# Mutating a minibinder against a TusA family sulfurtransferase

The target was a sulfurtransferase TusA family protein from Candidatus Acidulodesulfobacterales.

Target sequence: MAEEKDLENEKPDEILDVVGEVCPNTELMAEKKLSKMKVGQVLEVYTDHEAAIENSFPSMLNKLKYPYYVIKTGPRKYTLKIRKTS

Starting binder: DRERRRENRFDREEEEEEDEEYIRQWGKDFIAEVLEEVAERGIGEGGLEEYAEERIERQARRMEKEFEDEEERYFYKRRFEKLRRIIRKAINN

Predicted structure:
Amino acid sequence: MAEEKDLENEKPDEILDVVGEVCPNTELMAEKKLSKMKVGQVLEVYTDHEAAIENSFPSMLNKLKYPYYVIKTGPRKYTLKIRKTS
Amino acid sequence: DRERRRENRFDREEEEEEDEEYIRQWGKDFIAEVLEEVAERGIGEGGLEEYAEERIERQARRMEKEFEDEEERYFYKRRFEKLRRIIRKAINN
């Protein structure tokens, strides 16, 4: 809860733009990016794919136990902030 | 010592299954999207499997452009192999 709110305003260490990608490519690209990042770092992801935000990203991130925060910046415009904790 | 090895093997097998659990959710989302596309395009029930196979093959080729080395190639291929199994099982059930 408090950690997730900290993510909203935290400057990301890495950025991934996957606007235009769909499942499973959206999530695979993020999983690959996270695998190369250092523990403690924040990834900022841009997507326009609602199913990824509603289902696929939460499924992966909850399993990995990575805190995340979703910001809707407009119609079909989502920013996902993820902290790599392991 | 034998009991110790059996316990370690069991834990590893459970961890591998858990690591793949979210890929099953990815497969469910893929199927839902394919069904919507099939309906929108007027493709008959007999065309569902062919459409799904072509779509996942196209997406796999898209990801090949992200390859930088053999480790990344293995990472994507392993993921797509698991997804293909999940999708085929779902379509045939």

All structures were modeled, so every effect on binding below is a prediction rather than a measurement.

## Candidate 1: E18W and Y22L

With E18W and Y22L, the binder was expected to bind less tightly than its parent, the starting design. Binder E18 traded a salt bridge to target K63 for tryptophan contacts with E31, K63 and L64. Y22, in binder helix 3, had hydrogen-bonded to target E31 and lain against S59, M60 and K63, whereas leucine reached only M60. The new tryptophan apparently could not offset these losses.

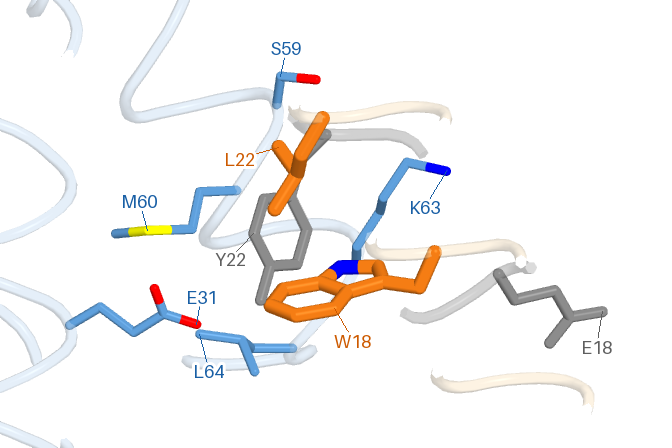
Y22L and E18W near target E31, S59, M60, K63 and L64, with old side chains gray, new ones orange and target residues blue. These views use one predicted model apiece and draw its polar contacts as dashes; some don't hold up in repeat predictions, and the text doesn't count them.

## Candidate 2: W26Y, R55I and Y76L

Where W26Y, R55I and Y76L were made, predicted affinity plunged, and no reliable complex emerged. Binder W26 had spanned target P24, E27, L28 and M60 and hydrogen-bonded to the S56 backbone. Binder Y76 had rested on target L28 and K32, while R55 was peripheral. Shrinking the aromatic side chains plausibly left gaps around L28.

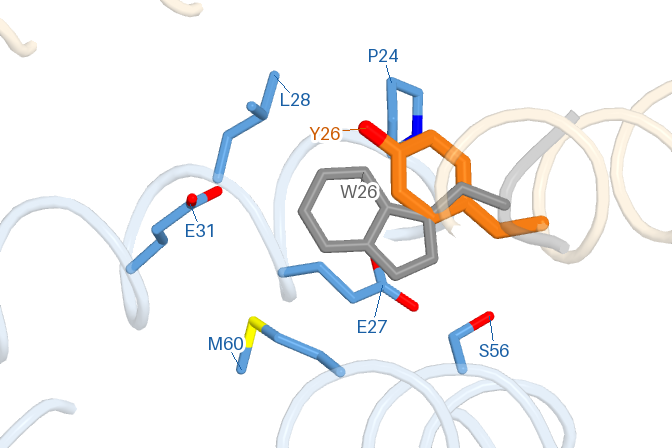
W26Y among target P24, E27, L28, E31, S56 and M60.

## Candidate 3: Y22L and F80Y

Compared with the parent, the binder carrying Y22L and F80Y showed a loss of predicted affinity. Binder L22 merely grazed target S59, and neighboring W26 lost its packing against target S56 and M60. In helix 5, Y80 gained a hydrogen bond to target N25 but left L28, while binder Q59 lost a bond to N25. The added hydroxyl may only have exchanged one bond for another.

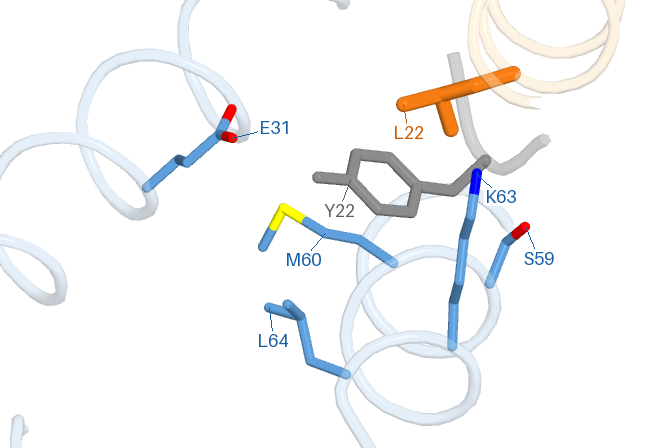
Y22L beside target E31, S59, M60, K63 and L64.

## Candidate 4: E66A and F75Y

With E66A and F75Y, binding was expected to be far weaker, and the binder could not be placed with confidence. Binder E66 had lain against target M29, and F75 against target E31 and K32. Alanine may have uncovered the methionine, or the tyrosine hydroxyl may have fitted poorly.

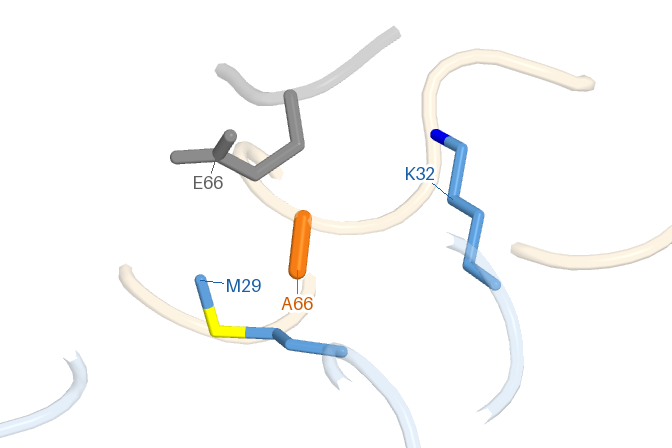
E66A near target M29 and K32.

## Candidate 5: Y22L, E72Y and Y76K

Where Y22L, E72Y and Y76K were introduced, computed affinity fell. Binder L22 made no lasting contact, and Y72 gave up the salt bridge to target K36. Binder K76 stayed against target L28 and paired with E31, but this new charge pair seemingly did not make up for the rest.

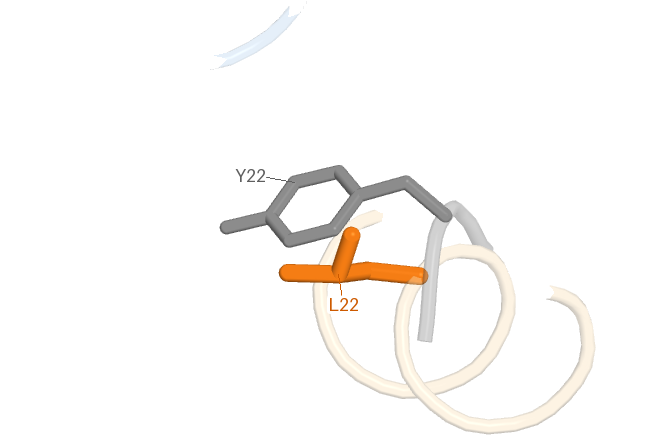
Y22L with the old binder laid onto the new pose, where no target residue is near enough to draw.

## Candidate 6: E33D and E66R

Relative to the parent, the binder carrying E33D and E66R gained predicted affinity. R66, in helix 4, kept its contact with target M29 and added a salt bridge to target E21, while the shorter D33 lost a hydrogen bond to target H49. Elsewhere, the binder's own E21 replaced E18 as the partner of target K63.

Arginine's long stem and positive tip plausibly suited a methionine near an acidic loop, though neither mutation was tested alone. This candidate became the parent.

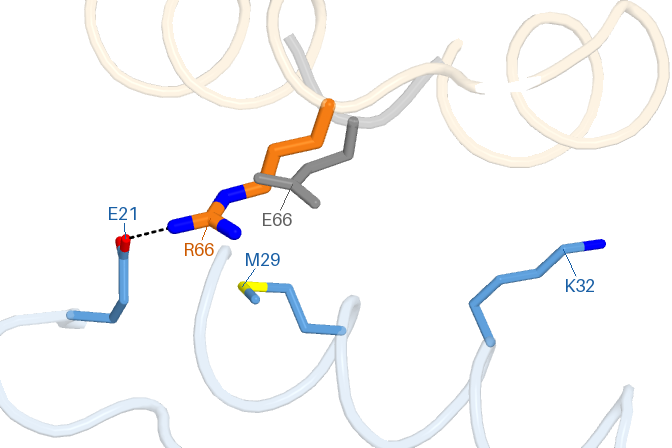
E66R near target E21, M29 and K32.

## Candidate 7: Y22V and L83H

With Y22V and L83H, the binder was expected to bind much less tightly, and its position on the target was unresolved. Valine lacked the reach and hydroxyl that had linked binder Y22 to target E31. Histidine put a polar ring where binder L83 had met the nonpolar target P24. Either could have been costly.

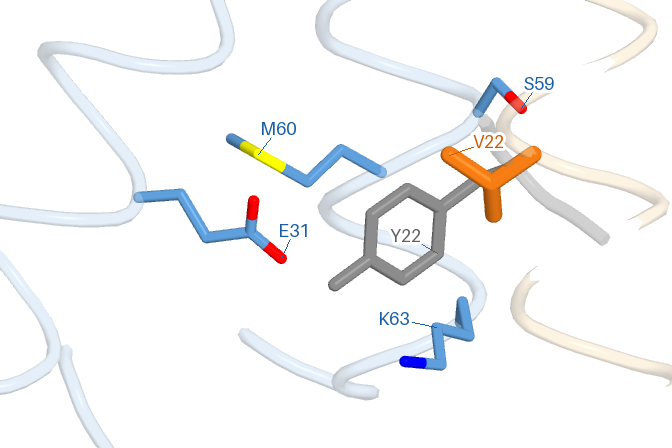
Y22V beside target E31, S59, M60 and K63.

## Candidate 8: D29R and F30V

Where D29R and F30V were made in helix 3, modeled affinity dropped steeply. Binder D29 had hydrogen-bonded to target S56, but arginine only skimmed N55 and S56. Binder F30 had covered target C23 and P24, but valine scarcely reached P24. The pair probably removed both a hydrogen-bond acceptor and useful nonpolar cover.

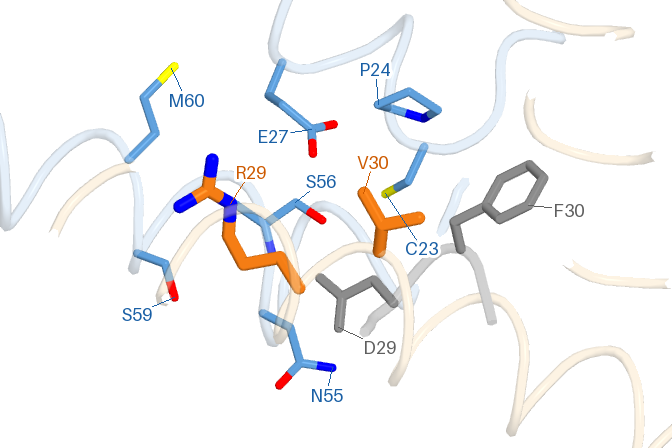
D29R and F30V near target C23, P24, N55 and S56.

## Candidate 9: F10Y and M63L

Against the parent, the binder carrying F10Y and M63L showed a gain in predicted affinity. Binder position 10 had no stable target contact before or after. In helix 4, L63 retained the parent's contacts with target N25 and M29 and also reached L28. A better fit of branched leucine on this largely nonpolar patch seemed the likelier cause, although F10Y could have contributed. Both mutations were carried forward.

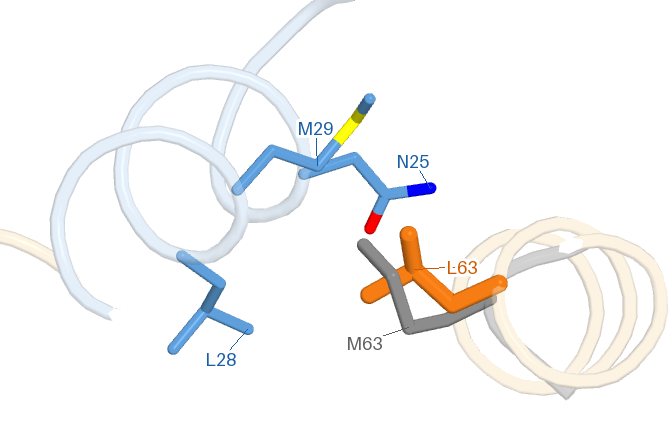
M63L against target N25, L28 and M29.

## Candidate 10: D29A and R79H

With D29A and R79H, the binder was expected to hold far less tightly, and no dependable complex formed. Alanine could not reproduce the hydrogen bonds from binder D29 to target S56. Binder R79 had lain along target L28 and salt-bridged to E31, a role that the shorter, mostly neutral histidine was unlikely to fill.

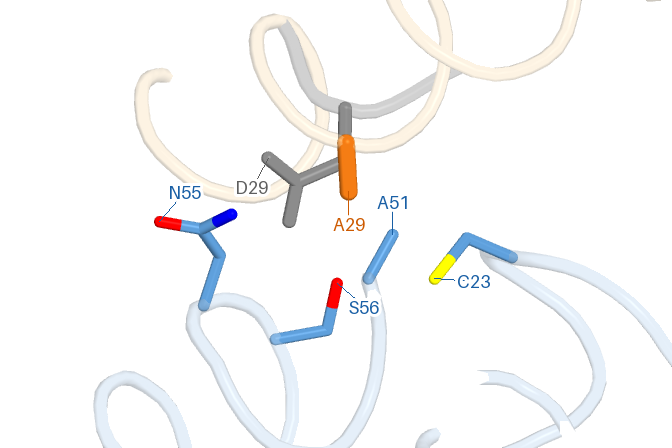
D29A near target C23, A51, N55 and S56.

## Candidate 11: L63I and F75E

Where L63I and F75E were made, predicted affinity fell sharply, leaving the binding mode uncertain. Isoleucine branches nearer the backbone and may have spoiled the fit of binder L63 against target N25, L28 and M29. F75E replaced a ring resting on target E31 and K32 with an acid that E31 could repel.

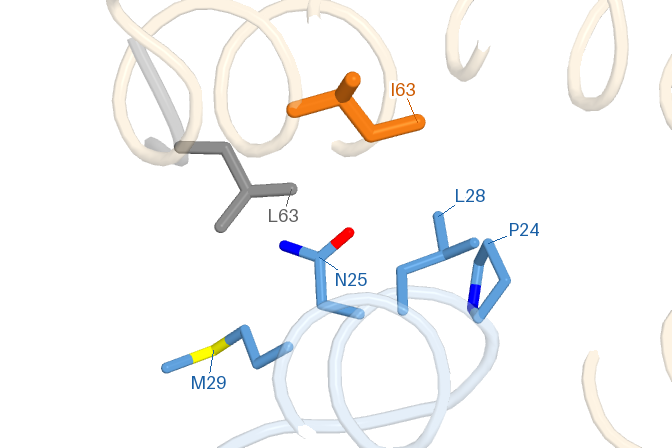
L63I beside target P24, N25, L28 and M29.

## Candidate 12: D19F, Q59E and F80M

Compared with the parent, the binder carrying D19F, Q59E and F80M showed a large loss of computed affinity and had no trustworthy placement. Binder Q59 had hydrogen-bonded to target N25, and F80 had covered target P24 and L28. Losing the amide and the ring may have outweighed any relief from removing binder D19's charge near target E31.

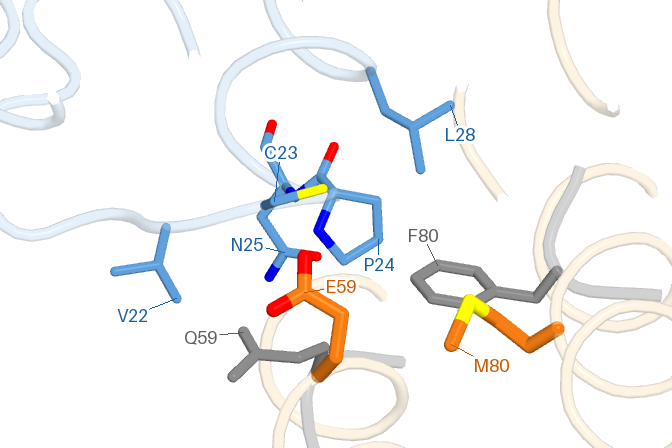
Q59E and F80M laid onto the earlier design's pose, near target C23, P24, N25 and L28.

## Candidate 13: R55Y and Q59F

With R55Y and Q59F, much weaker binding was expected, and no clear bound arrangement appeared. Binder R55 had only brushed target V22 and C23, whereas Q59 had fitted against target P24 and N25. Phenylalanine offered no side-chain hydrogen bonds, and the new rings may have crowded this spot.

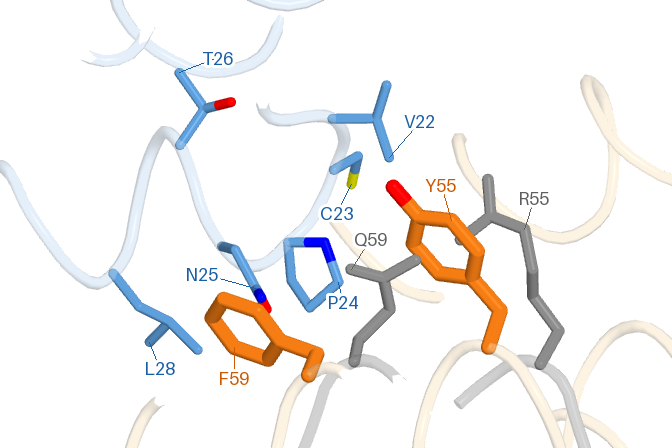
Q59F and R55Y laid onto the earlier design's pose, near target V22, C23, P24 and N25.

## Candidate 14: E21M and R62M

Where the binder received E21M and R62M, predicted affinity tumbled, with no convincing complex. Binder E21 had formed a salt bridge with target K63, and binder R62 with target E21. Neutral methionine could sustain neither, suggesting that at least one of these charge pairs mattered.

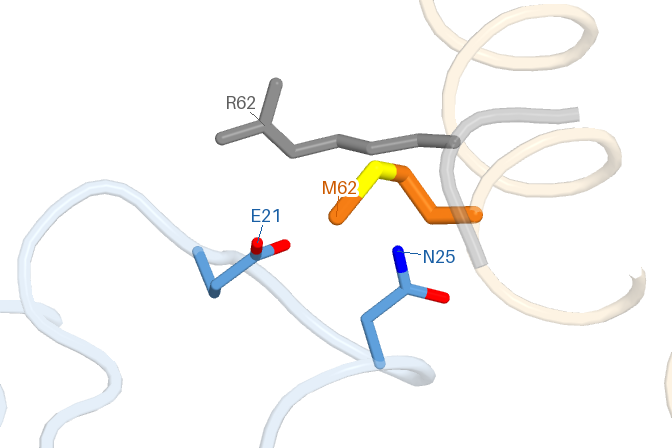
R62M near target E21 and N25.

## Candidate 15: D33E and E72Q

Relative to the parent, the binder carrying D33E and E72Q lost much of its predicted affinity and could not be reliably positioned. In this parent, binder D33 hydrogen-bonded to target H49, as E33 had at the start. Binder E72 had touched target K32 and salt-bridged to K36. Neutralizing it was the more obvious suspect, but the contacts did not fully explain so large a drop.

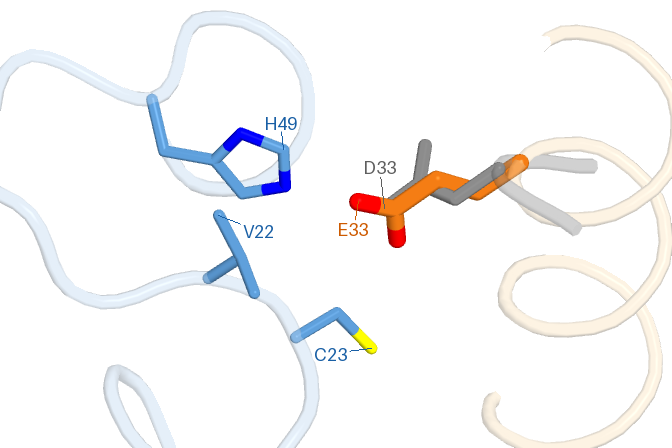
D33E laid onto the earlier design's pose, near target V22, C23 and H49.

## Candidate 16: Q59K and Y76F

With Q59K and Y76F, the binder was expected to bind far more weakly, and the modeled complex was doubtful. Lysine replaced the neutral amide beside target P24 and N25 with a charged group unable to accept hydrogen bonds. Y76F kept the ring that had faced target L28 and K32 and looked milder, though its hydroxyl could have mattered.

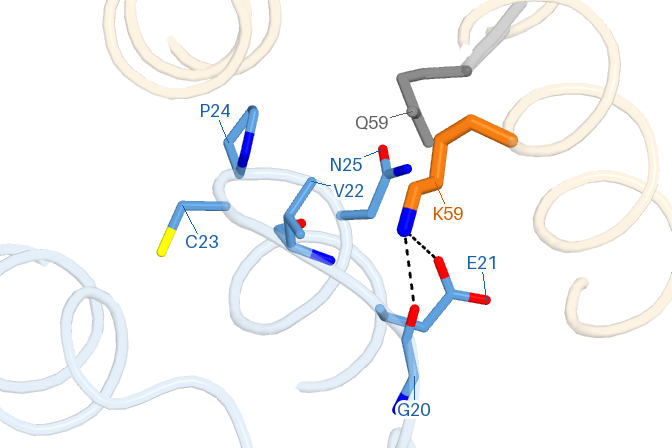
Q59K beside target G20 through N25.

## Candidate 17: R12L, Q25E and E81R

Where R12L, Q25E and E81R were made, predicted affinity climbed. Binder positions 12 and 81 had no persistent target contact in either form, and E25 rested on target S59 as Q25 had. The gains appeared elsewhere: binder D29 added a hydrogen bond to target N55, and binder loop residue E68 formed a salt bridge with target K36.

The mutated residues' own contacts did not explain the result, which may have reflected a subtle shift in the binder's helices. This candidate became the parent.

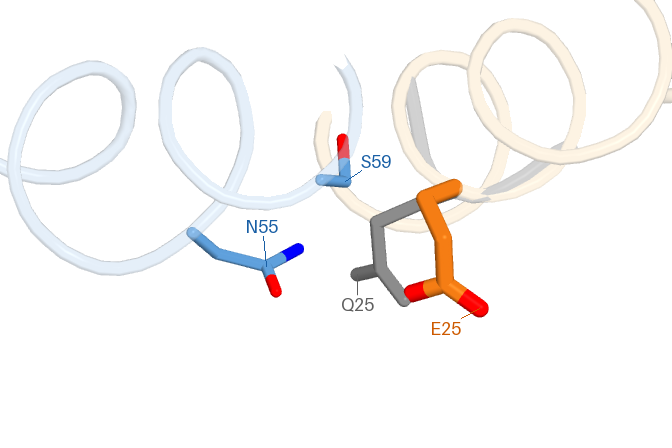
Q25E near target N55 and S59.

## Candidate 18: Y22D and E68L

Against the parent, the binder carrying Y22D and E68L showed a severe loss of predicted affinity, with no credible binding mode. Aspartate removed a ring spanning target E31, S59, M60, K63 and L64, and probably brought negative charge near E31. Leucine could not maintain binder E68's salt bridge to target K36. Neither mutation was kept.

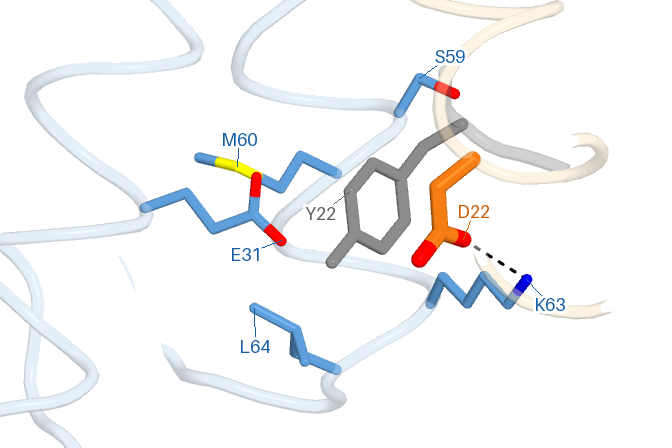
Y22D beside target E31, S59, M60, K63 and L64.

## The final design

Candidate 17 was the best overall and was predicted to bind far better than the starting design. It carried F10Y, R12L, Q25E, E33D, M63L, E66R and E81R.

Final binder: DRERRRENRYDLEEEEEEDEEYIREWGKDFIADVLEEVAERGIGEGGLEEYAEERIERQARRLEKRFEDEEERYFYKRRFRKLRRIIRKAINN

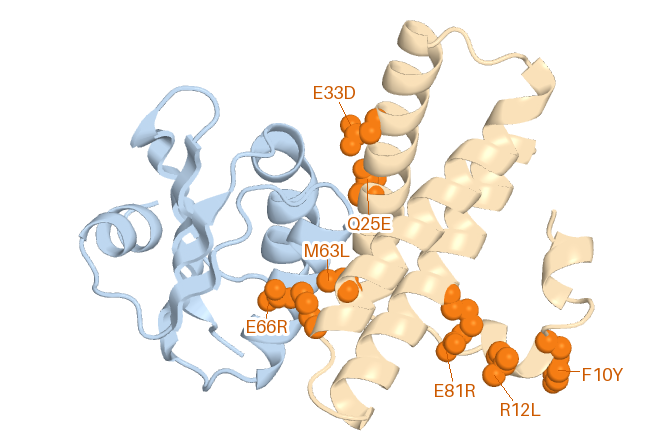
The final complex, with the target pale blue, the binder pale orange and side chains that differ from the start as orange spheres.

## What this target wants from a binder

The predictions favored broad nonpolar cover of target P24, L28, M29 and M60. The binder supplied it with aromatic rings at 22, 26, 30, 76 and 80 and leucines at 63 and 83, while F75 lay over target E31 and K32. Tyrosine at 22 combined reach with a hydrogen bond to target E31, and every candidate that replaced it fared worse.

They also favored particular polar side chains: aspartate at binder 29 for target N55 and S56, and glutamine at 59 for target C23 and N25. Around these lay complementary charges, with binder E21 facing target K63, E68 and E72 facing target K36, R62 facing target E21, and R79 facing target E31. Arginine at 66 lay against target M29, although its salt bridge was absent from the final model.

The predictions argued against shrinking the interface rings, replacing binder D29 or Q59, and neutralizing paired charges. Even conservative swaps appeared in candidates with large predicted losses. Because mutations always came in groups, these preferences for individual positions remain inferences.